# Fitting a helical minibinder to a bacterial carrier domain

The binding site on this bacterial carrier domain-containing protein mixes exposed hydrophobic side chains with charged ones. A binder has to cover the oily surface without stripping water from charges that it cannot pair. Here the candidate is a 73-residue helical minibinder.

Target sequence: MNQLAETYNILKKSLKEIENILAQEIATILSVDPSTVIKDVPLHEMGVDSLSFVELLVFIEKTFNIKLMESGLTREDFRTIHSLASSISYTGYRL

Starting binder sequence: SDDDKREEEIEAFSRLLEKLNEEIKEGRKQKKSKKDIKKVLKKILLKAADDLGDDSDEPLKQLLDIILDFLDA

Co-folded model of the target and the binder:
Amino acid sequence: MNQLAETYNILKKSLKEIENILAQEIATILSVDPSTVIKDVPLHEMGVDSLSFVELLVFIEKTFNIKLMESGLTREDFRTIHSLASSISYTGYRL
Amino acid sequence: SDDDKREEEIEAFSRLLEKLNEEIKEGRKQKKSKKDIKKVLKKILLKAADDLGDDSDEPLKQLLDIILDFLDA
Repeated sequence: MNQLAETYNILKKSLKEIENILAQEIATILSVDPSTVIKDVPLHEMGVDSLSFVELLVFIEKTFNIKLMESGLTREDFRTIHSLASSISYTGYRL
Repeated sequence: SDDDKREEEIEAFSRLLEKLNEEIKEGRKQKKSKKDIKKVLKKILLKAADDLGDDSDEPLKQLLDIILDFLDA
């Protein structure tokens, strides 16, 4: 009973933790307060530009230990922090 | 084999990302403008896309196109 609840909590933290990790890194890249990062707004509307997007991609591969080329992530997955976190969570769960 | 080629393309993309990131870091260290850094990245990306040709794996081409779209924005 406690082991099943612990496993479920790990999965929930994984998704929410991925969102928070992405939001924190985007805030760092953009030099803004993390509290101003909106997870359901398109990345380009938050100010992610070409250089920051490259930095984000490298961060994702290193932090989540995934290879984007084999991840199955699509253009739609890179639309918002939420869509990206959801797809990373679905792809791997390997932090 | 096809599996070996796919593995090489996966690793080549990761190396490409690292190269782009290093060019960003180096350009900022040298106080290059954002425009000048973008030119360097675009040159690298266009060469990588050209080296892949028309037979390249669709996921790789899609990722390169996503990055190139951001560079042109």

All structures and outcomes below are computed, not measured, and real binding may differ. Mutations are always in the binder, and each mutant is built from and compared with the best design so far.

## Lys34Leu and Leu63Ile

Lys34Leu with Leu63Ile is predicted to be deleterious. In binder helix 2, leucine keeps Lys34's contact with target Leu51 but cannot replace its salt bridge to target Asp49. Ile63, in helix 3, still meets target Leu68. The lost charge pair is a plausible cause, though neither mutation is tested alone.

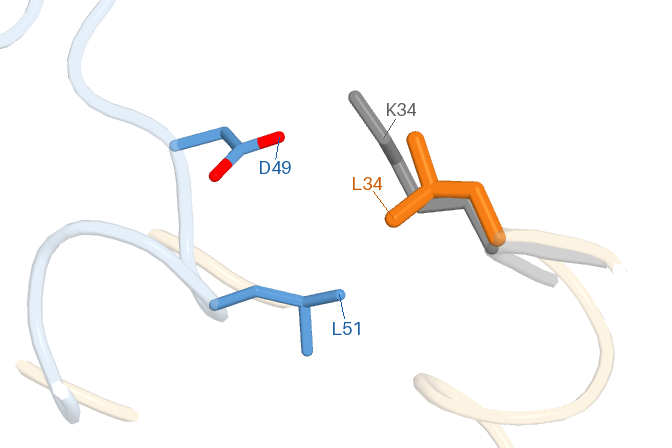
Lys34Leu beside target Asp49 and Leu51, with the old side chain gray, the new one orange and target residues blue. These views use one predicted model apiece and draw its polar contacts as dashes; the text counts only contacts that most of the models share.

## Ile10Leu

Predicted affinity decreases with Ile10Leu. In helix 1, isoleucine lies against the target loop at Lys67, Met69 and Glu70, whereas leucine misses Lys67. Binder Phe70 also loses contact with target Asp49 and Ser50. The two side chains are isomers, so shape probably matters here.

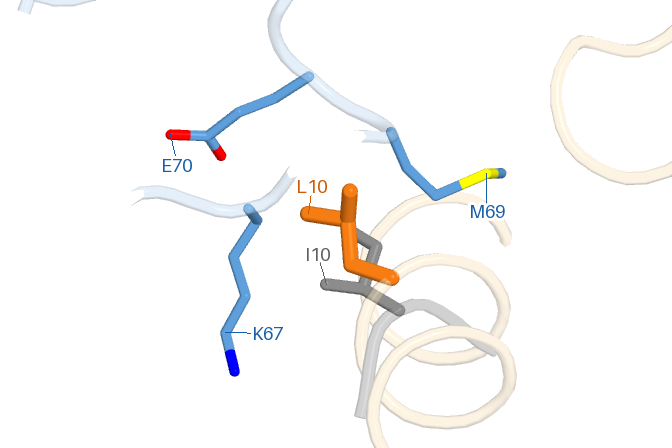
Ile10Leu with target Lys67, Met69 and Glu70.

## Leu17Val and Lys34Arg

The Leu17Val, Lys34Arg mutant is inferior by the score. Leu17 reaches from helix 1 to target Leu57 and Glu61, while the shorter valine only grazes target Val58. Arginine preserves the contacts of Lys34, so suspicion falls mainly on position 17.

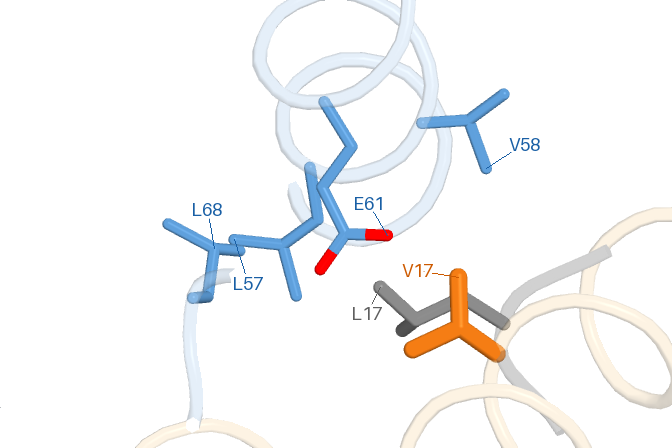
Leu17Val with target Leu57, Val58, Glu61 and Leu68.

## Ile10Arg, Glu11Gln and Leu41Met

Together, Ile10Arg, Glu11Gln and Leu41Met decrease predicted affinity. Arg10 gains a salt bridge to target Glu70 but gives up target Lys67, and Gln11 has no stable partner. Met41, in helix 2, extends its reach from target Leu51 to Ser50 and Val54. These gains apparently fail to offset the losses, which include binder Leu17's contact with target Glu61.

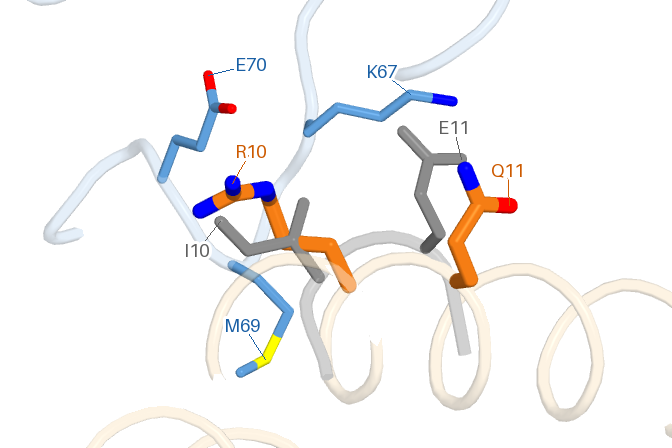
Ile10Arg and Glu11Gln with target Lys67, Met69 and Glu70.

## Leu20Asp and Ile37Met

Leu20Asp with Ile37Met is predicted to be strongly deleterious. Leu20, in helix 1, covers target Val54, which aspartate scarcely reaches. Met37 rests on target Leu51 as isoleucine does. The likelier problem is the carboxylate, which is costly to remove from water beside a nonpolar surface.

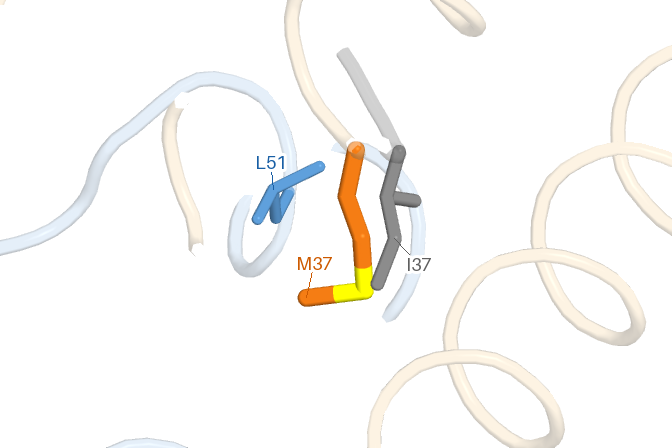
Ile37Met with target Leu51.

## Ser14His

Ser14His is inferior by the score. Both side chains hydrogen-bond from helix 1 to target Glu61. Elsewhere, binder Lys38 gains a salt bridge to target Asp49, and binder Asp57 leaves target Met69. The contacts do not clearly explain the result.

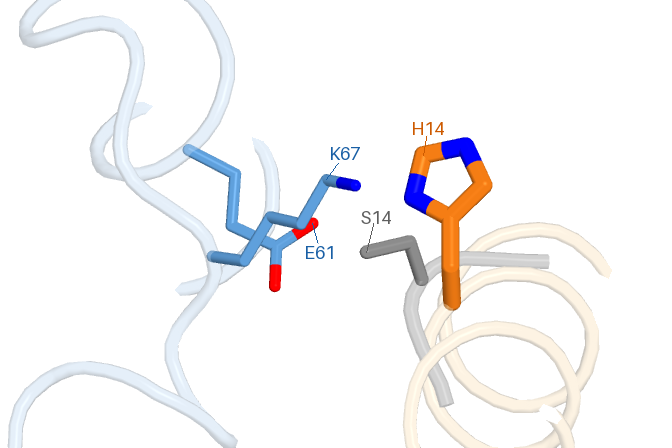
Ser14His with target Glu61 and Lys67.

## Leu17Gly and Phe70Leu

With Leu17Gly and Phe70Leu, predicted affinity decreases sharply. The binder can no longer be placed reliably, so its new contacts are unknown. Glycine removes the side chain facing target Leu57 and tends to destabilize helices. Leucine replaces the helix 3 ring that covers target Val48, Asp49, Ser50 and Phe53. Either change could contribute.

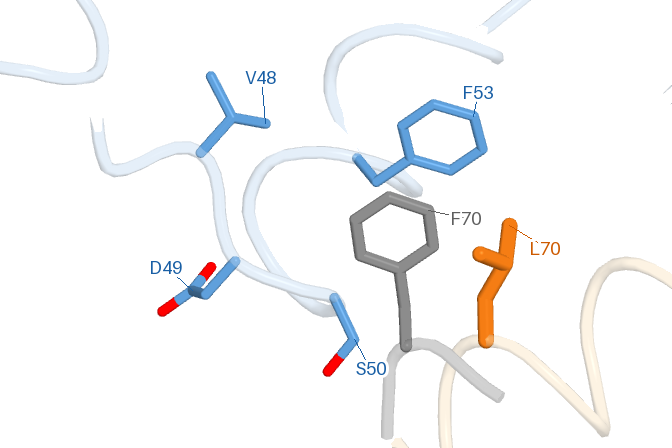
Phe70Leu with target Val48, Asp49, Ser50 and Phe53.

## Asp65Gln

Asp65Gln is predicted to be neutral. Either residue at this helix 3 position only brushes target Arg75, which suggests that the charge contributes little. The starting binder remains the best design so far.

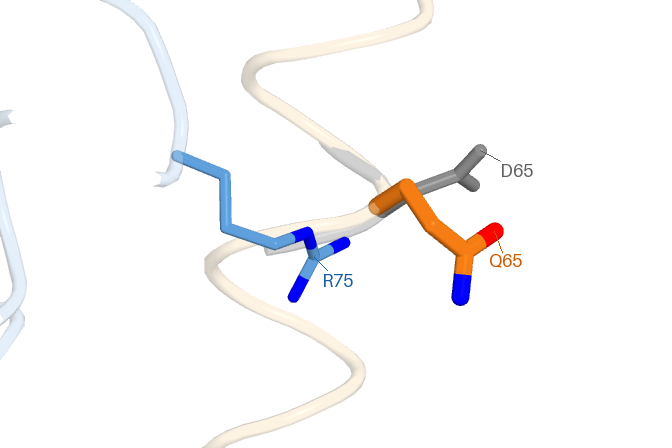
Asp65Gln with target Arg75.

## Leu63Trp and Leu71Tyr

Leu63Trp with Leu71Tyr is superior by the score, and both are carried forward. Where Leu63 meets only target Leu68, the broad indole also reaches target Met69, Leu73 and Phe78. Tyr71 keeps leucine's contact with target Ser50. Fuller coverage of the hydrophobic patch is the likely benefit, although tyrosine may share the credit.

Binder Lys38 pairs with target Asp49 and binder Asp57 leaves target Met69, but both shifts also occur in inferior mutants and so explain little.

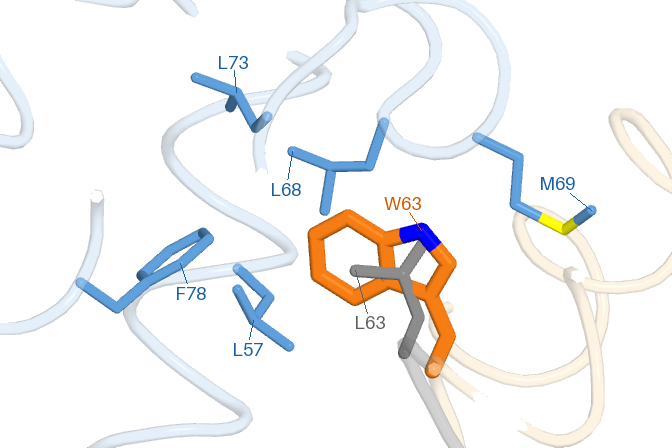
Leu63Trp with target Leu57, Leu68, Met69, Leu73 and Phe78.

## Trp63Phe and Asp69Gln

Trp63Phe and Asp69Gln leave predicted affinity about unchanged and are not kept. Phenylalanine reaches the same target residues as tryptophan. Further along helix 3, Gln69 replaces a salt bridge to target Arg75 with a hydrogen bond and packing, so both positions retain their partners.

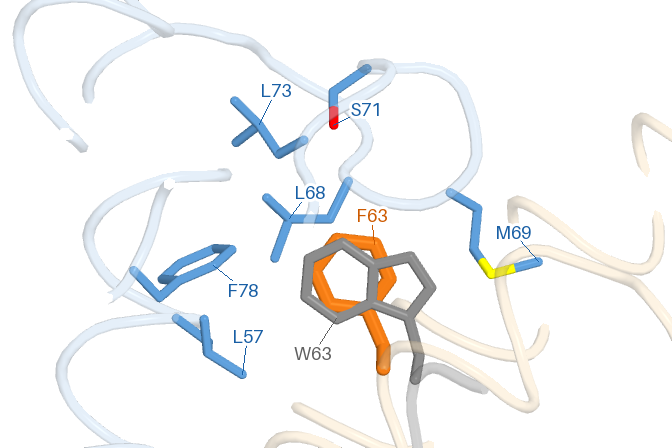
Trp63Phe with target residues including Leu68, Met69, Leu73 and Phe78.

## Leu17Phe and Leu41Met

The Leu17Phe, Leu41Met mutant is far inferior by the score. Phe17 adds contacts with target Val58 and Leu68, and Met41 adds target Val54. However, binder Ile10 loses target Lys67 and Met69, and binder Ser14 loses its hydrogen bond to target Glu61. The bulky ring may wedge helix 1 away, though Met41, present in an earlier inferior mutant, cannot be cleared.

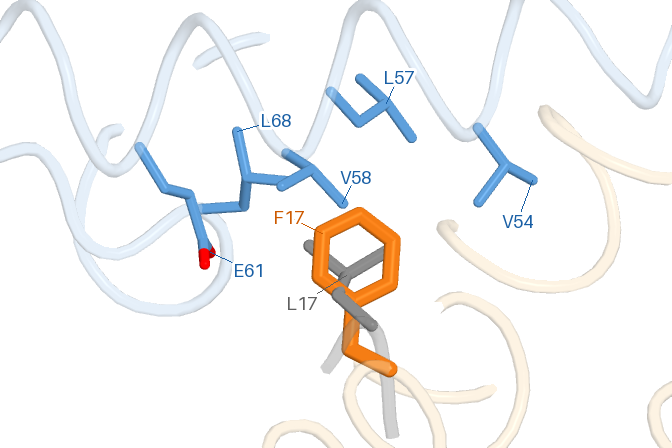
Leu17Phe with target Val54, Leu57, Val58, Glu61 and Leu68.

## Glu9Lys, Ile24Leu and Leu60Val

The combination of Glu9Lys, Ile24Leu and Leu60Val is predicted to be neutral and is set aside. Position 9 hardly engages target Met69 with either charge. Leu24 keeps target Leu51 and Glu55 while losing Val54, and Val60 still lies against target Met69. A peripheral charge reversal and two conservative swaps seem tolerable together.

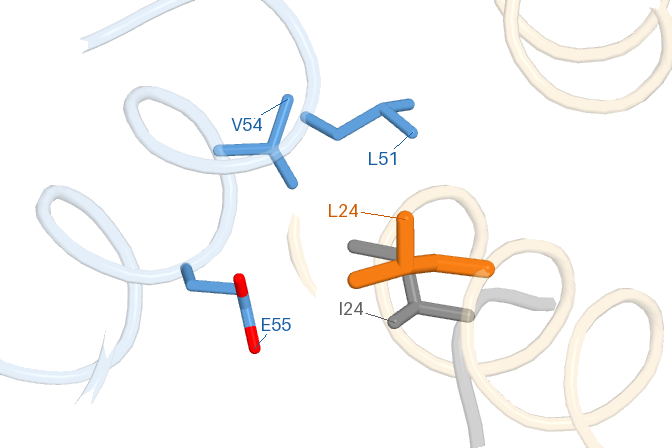
Ile24Leu with target Leu51, Val54 and Glu55.

## Asn21Leu

Predicted affinity increases with Asn21Leu, which joins the best design so far. Asparagine holds a polar amide from helix 1 against target Val58. Leucine keeps that contact and adds target Glu55, presumably along its methylene groups. A nonpolar side chain probably suits this surface because it can be buried without sacrificing hydrogen bonds to water.

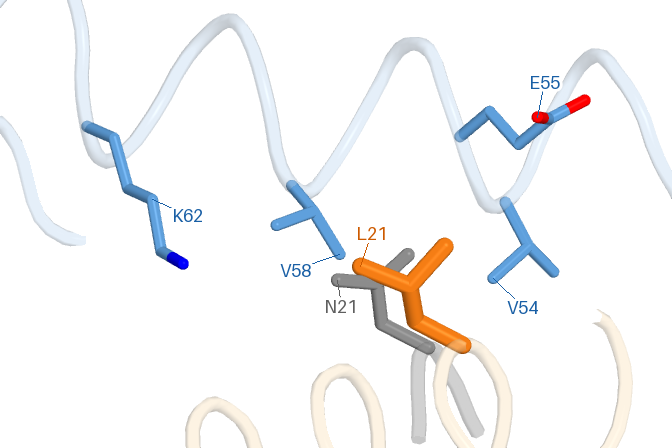
Asn21Leu with target Val54, Glu55, Val58 and Lys62.

## Leu21Lys

Leu21Lys is predicted to be deleterious, so leucine stays. Lysine still touches target Val58, but loses target Glu55 and brings its positive charge near target Lys62. Repulsion and poorer hydrophobic coverage are both reasonable explanations.

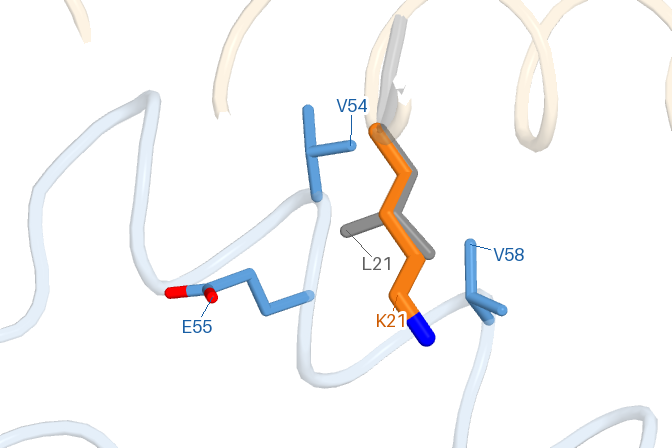
Leu21Lys with target Val54, Glu55 and Val58.

## Arg6Phe, Phe70Met and Ala73Tyr

Arg6Phe, Phe70Met and Ala73Tyr are jointly predicted to be beneficial, and all are kept. In helix 1, Phe6 settles on target Met69, which arginine only skims. Met70 preserves phenylalanine's contacts, and terminal Tyr73 reaches target His44, whereas alanine has no lasting partner. The new rings plausibly extend the interface, but individual contributions are unresolved.

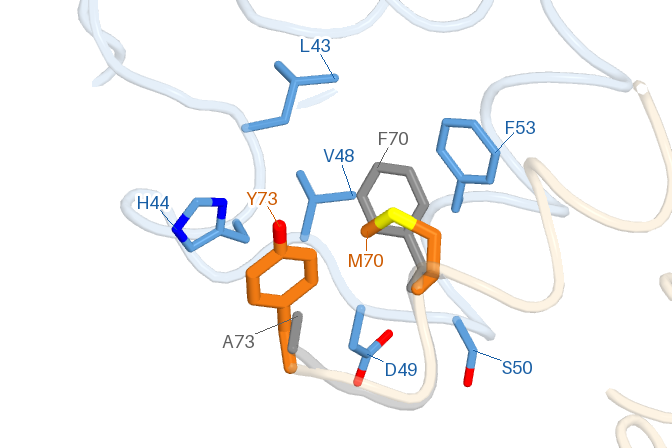
Phe70Met and Ala73Tyr with target Leu43, His44, Val48, Asp49, Ser50 and Phe53.

## Trp63Phe

On its own, Trp63Phe is inferior by the score, and tryptophan stays. Both rings meet target Leu68, Met69, Leu73 and Phe78, so the partners do not explain the difference, though the larger indole may fill the space better. In the earlier neutral mutant, Asp69Gln or the different surrounding sequence may mask this cost.

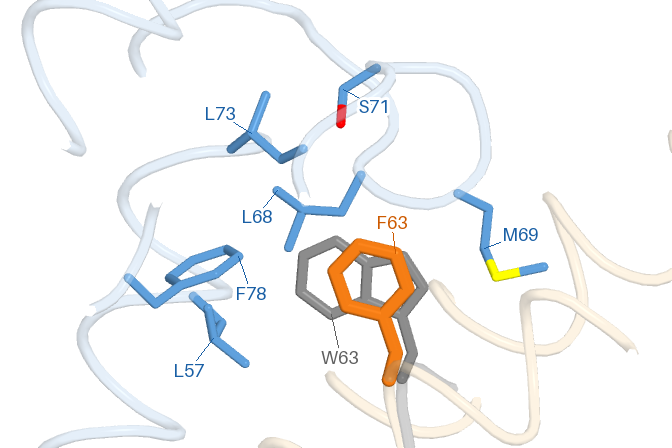
Trp63Phe with target Leu57, Leu68, Met69, Ser71, Leu73 and Phe78.

## Leu60Thr, Ile66Phe and Met70Trp

Leu60Thr, Ile66Phe and Met70Trp give a mutant about equal by the score, which is not adopted. Thr60 retains target Met69, Phe66 adds target Phe78, and Trp70 adds target Leu43 and His44. Binder Trp63 meanwhile trades target Leu73 for Leu57. The larger rings on helix 3 may rearrange the packing without improving it.

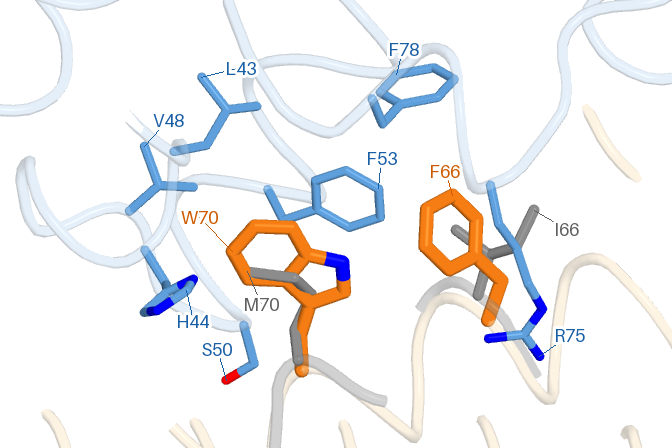
Met70Trp and Ile66Phe with target residues including Leu43, His44, Phe53, Arg75 and Phe78.

## The final design

The best design overall carries Arg6Phe, Asn21Leu, Leu63Trp, Phe70Met, Leu71Tyr and Ala73Tyr. It is far superior to the start by the score, and its interface is predicted with confidence.

Final sequence: SDDDKFEEEIEAFSRLLEKLLEEIKEGRKQKKSKKDIKKVLKKILLKAADDLGDDSDEPLKQWLDIILDMYDY

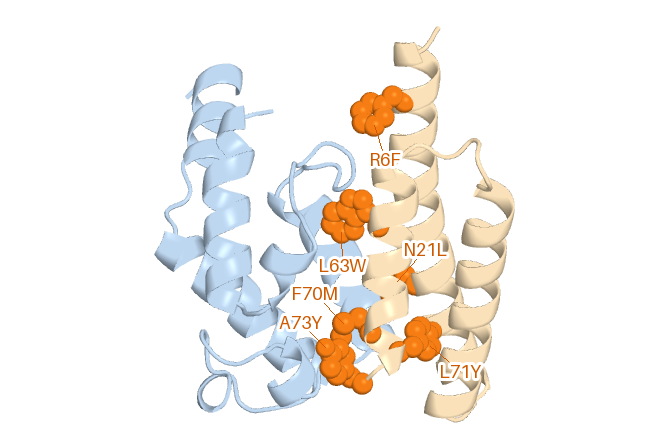
The final complex, with the target pale blue, the binder pale orange and side chains that differ from the start as orange spheres.

## What this target wants from a binder

The predictions favor hydrophobic side chains of particular shapes. Single mutations support binder Trp63 on the patch around target Leu68 and Phe78, Leu21 over target Val58, and Ile10 against the target loop. Combined mutations suggest keeping leucine at binder positions 17 and 20, and favor aromatics at 6, 71 and 73. Position 70, over target Phe53, appears to accept phenylalanine, methionine or tryptophan.

Around this core, the favored design pairs binder Lys34 and Lys38 with target Asp49, Arg28 with target Glu55, Glu18 with target Lys62, and Asp69 with target Arg75. Small Ser14 is preferred to histidine for hydrogen bonding to target Glu61.

The predictions argue against lysine at binder position 21 and, less directly, against a carboxylate at 20, losing the charge at 34, or shrinking or enlarging Leu17. Extra contacts alone are an unreliable guide, since a larger side chain may gain them at its neighbors' expense.